# Tuning a nanobody against MobB from Desulfoluna

The surface this nanobody covers is a mostly hydrophobic patch formed by the target's C-terminal helix, its tail and the loops and strand nearby, with a few charged groups around the edge. The target is the molybdopterin guanine dinucleotide biosynthesis accessory protein MobB from Desulfoluna, possibly just one domain of it.

Target sequence: MTVTLSIVGTSGSGKTTLITRIIPLLQQKGYRVGVIKHTAHGFSMDHEGKDSWKHQQAGADAVMVASETAYALVKKVTPVRLEELEGQMKDLDLIITEGYKGSARPKIEVHRTETGKAPLKGLTKLVARITDAPQADGLPSLDPDDPQGVADFIATTFLE

Starting nanobody: EVQLVESGGGLVQAGGFLRLSCELRGSILGNLKMAWFRQAPGKEREFVAGMQFDTEYAEFVKGRFTISRDNAKSTVYLQMSSLKPEDTAIYFCARIRARATTYSVENVKYWGRGTQVTVSS

This is the structural model for those sequences.
């Protein structure tokens, strides 16, 4: 059964850096890991001028590019539902969402004092914080400079 | 080494109350999927209560028992009230496999040694 875990936090809190550090550590433990990133703005994962980019610009409702070992799909869907995205990754052990703070999935918040911003409020299913400033609220606090400790916690809590 | 250490069992009169404690050692408790099971003499071990984000209770304990956790003490509790002689059993704390979808014996990763609860008439 594939588990979805959301890594949340304010802009500049270090979410992407943390996720990139923990992926190989989780893979070394034998887990297959996927990532779903939420963006409030448009996105492009394709280079301007490529054939697949041209197909998208022409208005194709979906474009798939495949090689022998990998594929990519860009598909227009309105609305985009997290459940459907998760459905594309059911062969994995863990899906990490970067963002999706409003979803019903378990969450770990990344927080840094350097940003000058307070931790997020109103999060449901908040499991732990990865922070340089532990909070006195009964949640486990994890060290952002110890990505192995973060990976160990995720594996124990969500995968073992 | 992960250990689950139960305490708080004992002898209590019917209608009474008791609070069982389960301290988790060697791991961060956090939101681990935790449960209580019980085993009466001559019976199979059966689910009593479990929790992760939500709680779940066996039909026979609905409304009488409450499971909770205190991360600061690394402890899971079973608050038992309106106790009946039928509740007499050894109560076991259990850590459930994270990806398990049911609270069954097959899904237990670690067991405690158990604590005896005896309810007299």
């Amino acid at each position: 059964m594939t588990v979805t875990l959301s890594i949340v936090g304010t802009s500049g809190s270090g979410k992407t850096t943390l996720i990139t550090r923990i992926i190989p550590l989780l893979q070394q433990k034998g887990y297959r890991v996927g990532v779903i990133k939420h963006t409030a703005h448009g996105f492009s994962m394709d280079h301007e001028g490529k054939d697949s980019w041209k197909h998208q610009q022409a208005g194709a409702d979906a474009v798939m590019v495949a090689s022998e070992t990998a594929y990519a799909l860009v598909k227009k869907v309105t609305p985009v539902r997290l459940e459907e995205l998760e459905g594309q990754m059911k062969d994995l052990d863990l899906i990490i969402t970067e963002g999706y703070k409003g979803s019903a999935r378990p969450k770990i918040e990344v927080h840094r004092t350097e940003t000058g911003k307070a931790p997020l409020k109103g999060l449901t299913k908040l499991v732990a914080r990865i922070t340089d400033a532990p909070q006195a609220d009964g949640l486990p606090s994890l060290d952002p400079d110890d990505p192995q400790g973060v990976a160990d916690f995720i594996a124990t809590t969500f995968l073992e | 080494e992960v250990q689950l250490v139960e305490s708080g069992g004992g002898l209590v009169q019917a209608g009474g109350f008791l609070r069982l404690s389960c301290e988790l050692r060697g791991s961060i408790l956090g939101n681990l999927k935790m449960a209580w099971f019980r085993q009466a003499p001559g019976k199979e071990r059966e689910f009593v209560a479990g929790m992760q984000f939500d709680t779940e209770y066996a039909e026979f304990v609905k409304g009488r028992f409450t499971i909770s956790r205190d991360n600061a003490k690394s402890t899971v509790y079973l608050q038992m009230s309106s106790l009946k002689p039928e509740d007499t059993a050894i109560y076991f704390c259990a850590r459930i496999r994270a990806r398990a979808t049911t609270y069954s014996v097959e899904n237990v990763k670690y067991w405690g040694r158990g604590t005896q609860v005896t309810v007299s008439s």

All structures here are predictions, and every change in binding is a computer model's assessment of them, with nothing measured. Positions are numbered sequentially along each chain, without an antibody numbering scheme. Each step makes its swaps in the template, meaning the best design so far, and is compared with it.

## Step 1: I to F at position 28, N to Y at 31, R to L at 95, A to Y at 98

In CDR1, I28 rests against the target's P140 and F153, and N31 against V127. In CDR3, R95 hydrogen bonds to the backbone of target T156 and E160, while A98 sits against F158 and L159 and pairs its backbone with that of E160.

The variant scores far below the template. The nanobody shifts: F28 keeps only P140, its Y31 moves to K125, L95 has no steady partner, and Y98 meets V3 and F158 without the backbone bond. Binder K109 gains a hydrogen bond to the T156 backbone, but L32 loses T156 and F53 loses P106 and V127. The added bulk may disturb the fit, though no single swap can be blamed.

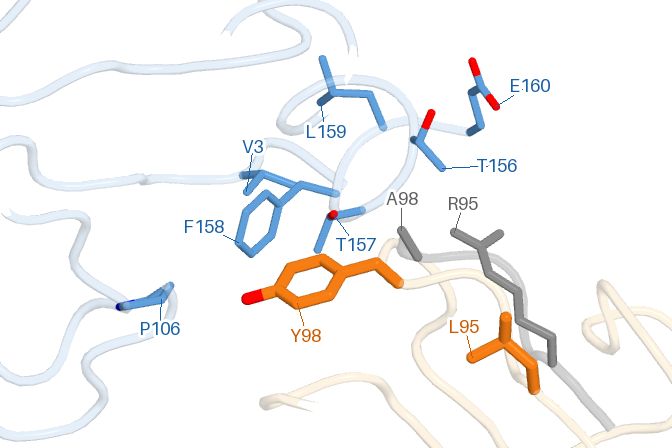
A to Y at position 98 and R to L at 95 near target T156 through E160, with old side chains gray, new ones orange and target residues blue. Throughout, dashed lines are the polar contacts of just the one model drawn; only those that persist from model to model count as bonds in the text.

## Step 2: L to Q at position 32

L32 in CDR1 lies against T156 and T157 on the target's helix. With glutamine there, predicted affinity is higher, and Q32 joins the template.

The new side chain touches only T156, so extra contact is not the explanation. A polar amide may simply suit these threonines better than leucine does.

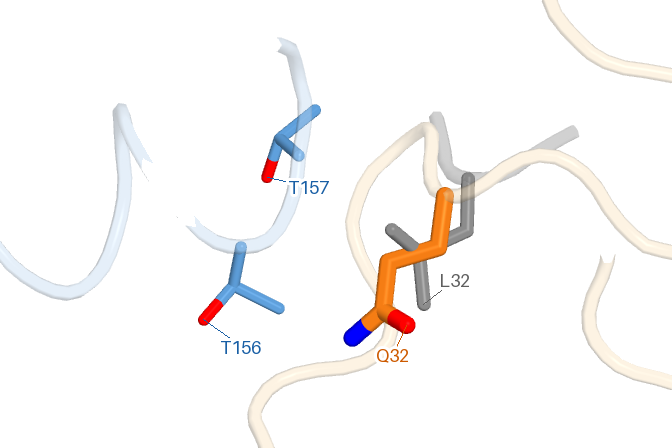
L to Q at position 32 beside target T156 and T157.

## Step 3: F to V at position 53

The ring of F53 in CDR2 covers target P106, K125 and V127. The valine variant is much less likely to bind, by the model, which cannot place it reliably on the target.

Valine is hydrophobic too, but probably too short to span this patch. F53 stays.

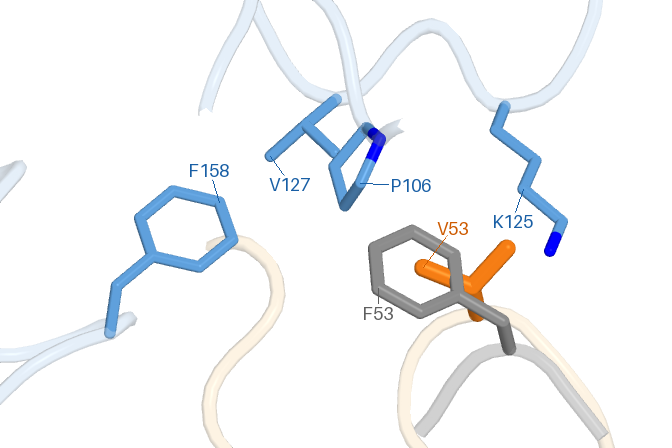
F to V at position 53 with target P106, K125, V127 and F158.

## Step 4: S to D at position 27, G to M at 30, N to F at 31, K to L at 109

S27 and G30 of CDR1 just graze target T156 and P140, respectively. N31 contacts V127, and K109 of CDR3 lies along E160.

Predicted affinity is far lower, and no dependable binding position emerges. Crowding in CDR1 is plausible, as is the loss of a positive charge beside the acidic tail, but this step cannot separate them.

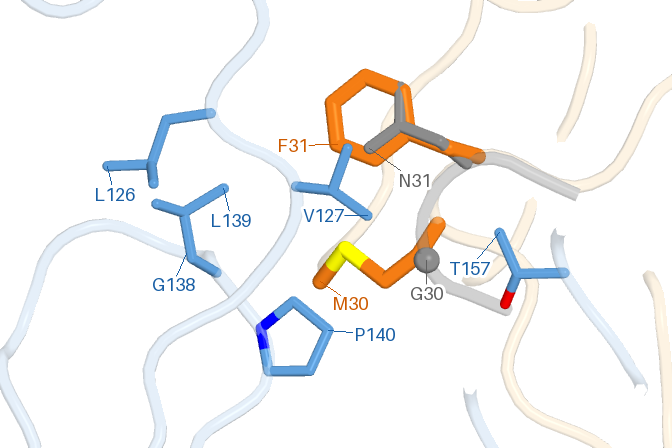
N to F at position 31 and G to M at 30 near target V127, P140 and T157.

## Step 5: R to K at position 95

R95 donates hydrogen bonds to the target backbone at T156 and E160. Lysine proves superior by the score and is carried forward.

K95 keeps the bond to T156 and gives up the one to E160. Its compact charged tip may fit the end of the helix more easily, where backbone carbonyls often welcome a positive group.

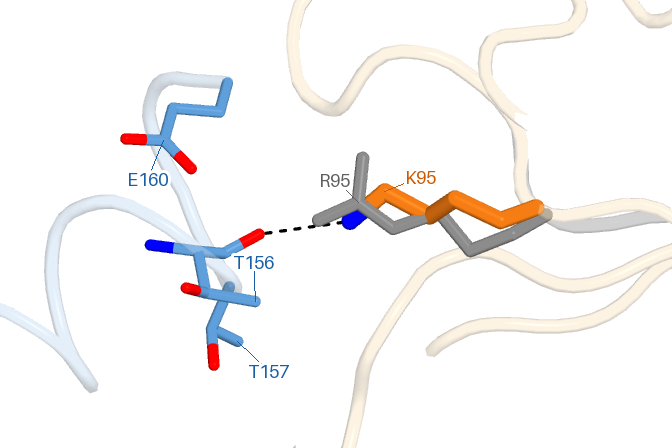
R to K at position 95 with target T156, T157 and E160.

## Step 6: G to F at position 30, F to W at 53, A to V at 98, R to N at 99

G30 brushes target P140, and F53 covers P106, K125 and V127, here reaching F158 too. A98 lies on F158 and L159 with its backbone bond to E160. R99 rests on V3 and L159, forms a salt bridge with D93 and hydrogen bonds to the L159 backbone.

The modelled interface deteriorates sharply, leaving no trustworthy arrangement of the pair. Three side chains grow while the salt-bridging charge disappears, and any of these changes could be responsible.

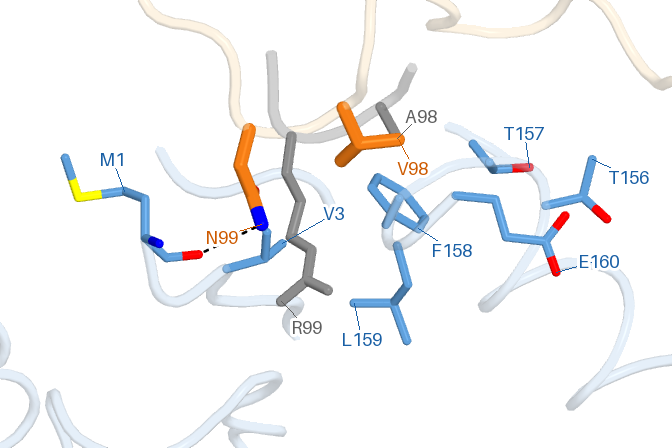
R to N at position 99 and A to V at 98 near target M1, V3 and T156 through E160.

## Step 7: T to N at position 101

T101 in CDR3 leans on the target's M1. Asparagine scores about level with it, so the template is unchanged.

N101 only skims M1, which suggests that this contact contributes little.

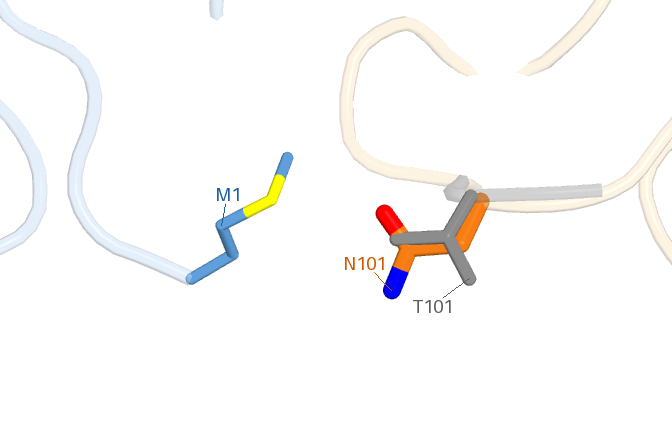
T to N at position 101 beside target M1.

## Step 8: R to D at position 99

This swap reverses the charge of the arginine that touches target V3 and L159 and pairs with D93. The result is far inferior by the score, and the model finds no convincing way to dock it.

Aspartate lacks arginine's reach, and its negative charge would probably be repelled by D93.

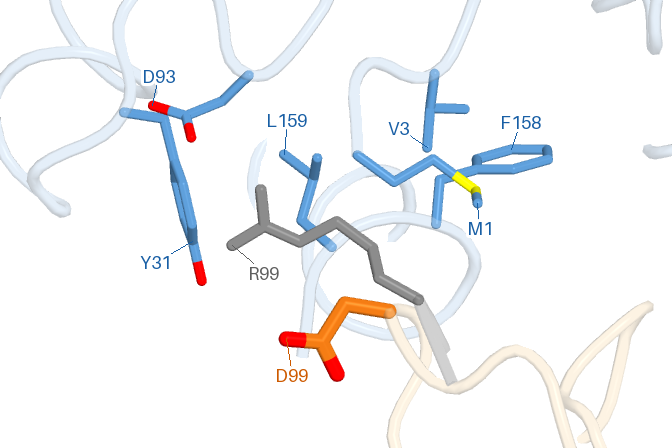
R to D at position 99, laid onto the earlier design's pose, near target V3, D93 and L159.

## Step 9: S to N at position 27, N to A at 31, T to N at 101, V to P at 105

S27 lightly touches target T156, N31 sits against V127, and T101 against M1. V105 in CDR3 has no lasting contact with the target.

The modelled interface improves, and all four swaps enter the template. N27 still grazes T156, A31 keeps V127, N101 loosens its contact with M1, and P105 has no steady partner. Alanine may suit the hydrophobic V127, or proline may stiffen CDR3, but neither effect is isolated.

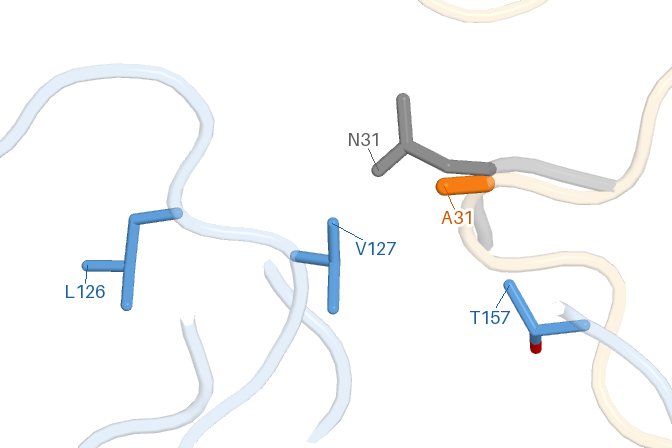
N to A at position 31 with target L126, V127 and T157.

## Step 10: N to T at position 101

N101, which only skims target M1, returns to threonine. Predicted affinity is essentially unchanged, and the template keeps N101.

T101 restores the fuller contact with M1 to no visible benefit. The gain in step 9 therefore probably comes from among the other three swaps.

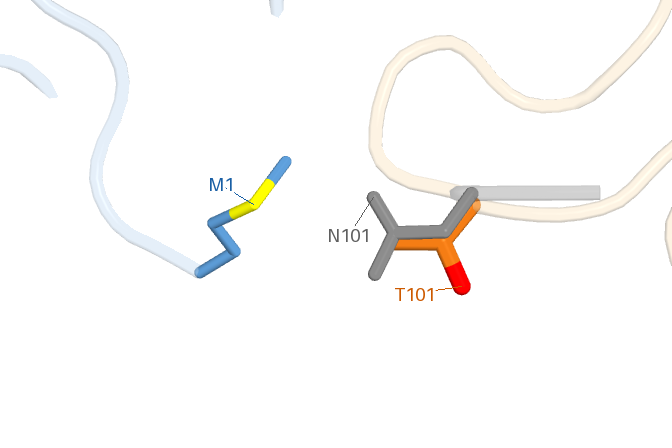
N to T at position 101 beside target M1.

## Step 11: G to I at position 30

G30 makes glancing contact with target P140 and F153. With isoleucine, the nanobody is less likely to bind, by the model.

I30 does settle against V127 and P140. However, binder Q32 loses T156, and K95 trades its backbone bond at T156 for one at E160. The branched side chain seems to gain local contact at the cost of the hold on the helix.

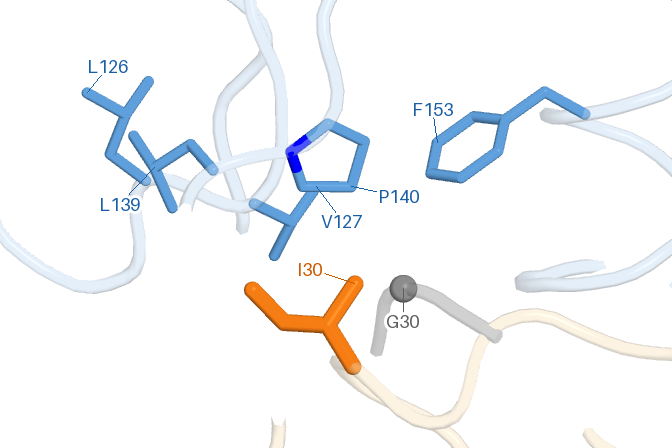
G to I at position 30 with target V127, P140 and F153.

## Step 12: R to V at position 99

R99 again has its contacts with target V3 and L159, the D93 salt bridge and the backbone hydrogen bond. Valine scores below the template.

V99 merely brushes M1, F158 and L159, and both polar links are gone. The loss is smaller than with aspartate, which fits a neutral residue forfeiting the attraction to D93 without adding repulsion.

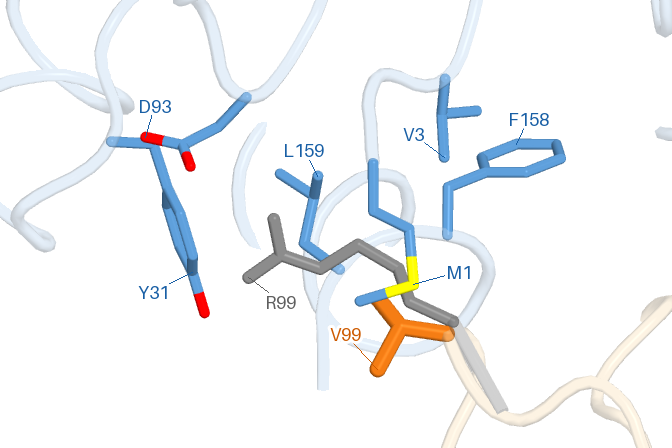
R to V at position 99 near target M1, D93, F158 and L159.

## Step 13: F to Y at position 53

This adds a hydroxyl to the ring covering target P106, K125 and V127. By the score, the variant is neither superior nor inferior, and F53 remains.

Y53 touches the same residues. Set beside the valine result, this suggests that the broad ring matters and the hydroxyl is incidental.

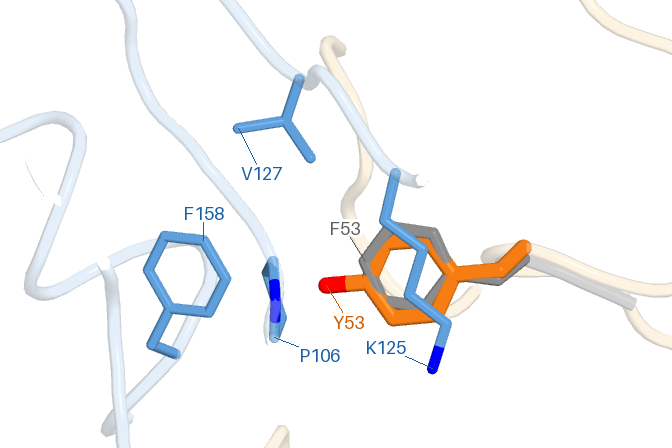
F to Y at position 53 with target P106, K125, V127 and F158.

## Step 14: A to L at position 31

A31 sits against target V127. With leucine in its place, predicted affinity is much lower.

L31 still touches V127, so the contacts do not explain the drop. Limited room is a reasonable guess: the smaller alanine and asparagine are accommodated, while the poorly scoring variants of steps 1 and 4 also carry large residues here.

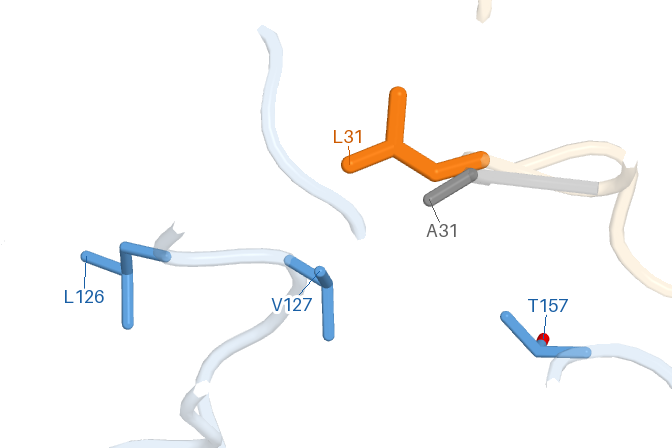
A to L at position 31 with target L126, V127 and T157.

## Step 15: A to P at position 98

A98 nestles against target F158 and L159 and shares a backbone hydrogen bond with E160. The proline variant is about as likely to bind, by the model, and A98 is retained.

Proline has no backbone NH to donate, and the bond disappears. Its ring lies along T157, F158, L159 and E160, which may make up the difference.

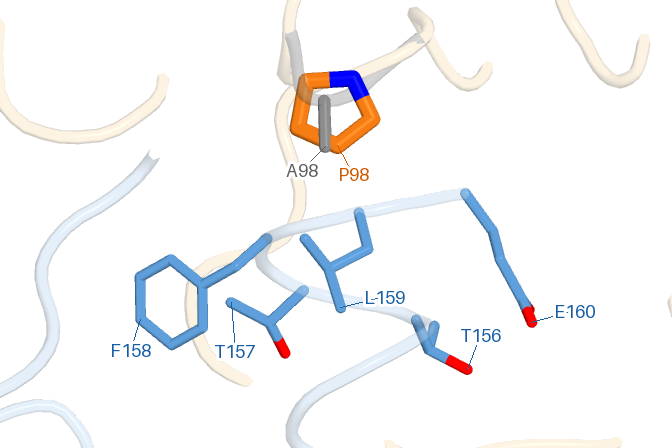
A to P at position 98 along target T156 through E160.

## Step 16: R to Y at position 97

R97 in CDR3 has only fleeting contact with target E160. The modelled interface holds steady with tyrosine, and the template stays as it is.

Y97 is just as peripheral. Binder K95 gains a hydrogen bond to the E160 backbone while K109 loses its contact with E160, changes that may offset each other.

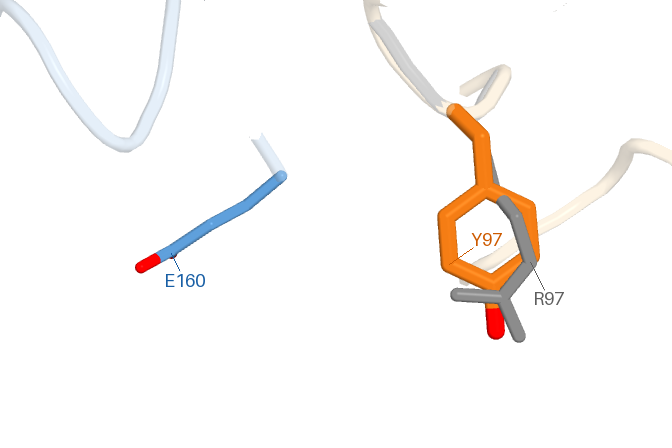
R to Y at position 97 beside target E160.

## The resulting design

The best design is the one from step 9, which differs from the start by N27, A31, Q32, K95, N101 and P105. It scores far above the starting nanobody, and its predicted interface is confident. The binder's framework residue N71 also contacts target P140.

Final nanobody: EVQLVESGGGLVQAGGFLRLSCELRGNILGAQKMAWFRQAPGKEREFVAGMQFDTEYAEFVKGRFTISRDNAKSTVYLQMSSLKPEDTAIYFCAKIRARANTYSPENVKYWGRGTQVTVSS

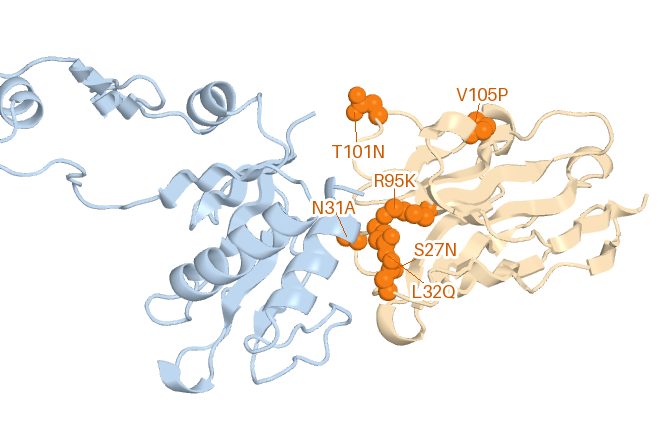
The whole final complex, with the target pale blue, the nanobody pale orange and side chains that differ from the start as orange spheres.

## What this target wants from a binder

The predictions favor two main anchors. One is an aromatic ring, phenylalanine or tyrosine, at binder position 53, covering target P106, K125 and V127. The other is arginine at 99, reaching across V3 and L159 to D93.

At the end of the target's helix, the model prefers lysine at 95 and glutamine at 32, both engaging T156, and accepts alanine or proline at 98 against F158 and L159. I28 on P140 and F153, and K109 on E160, complete the interface, though neither is tested alone. Positions 97 and 101 tolerate the swaps tried.

The predictions argue against bulk at 30 and 31, where glycine and alanine serve well, against shrinking the ring at 53 to valine, and against removing or, above all, reversing the charge at 99.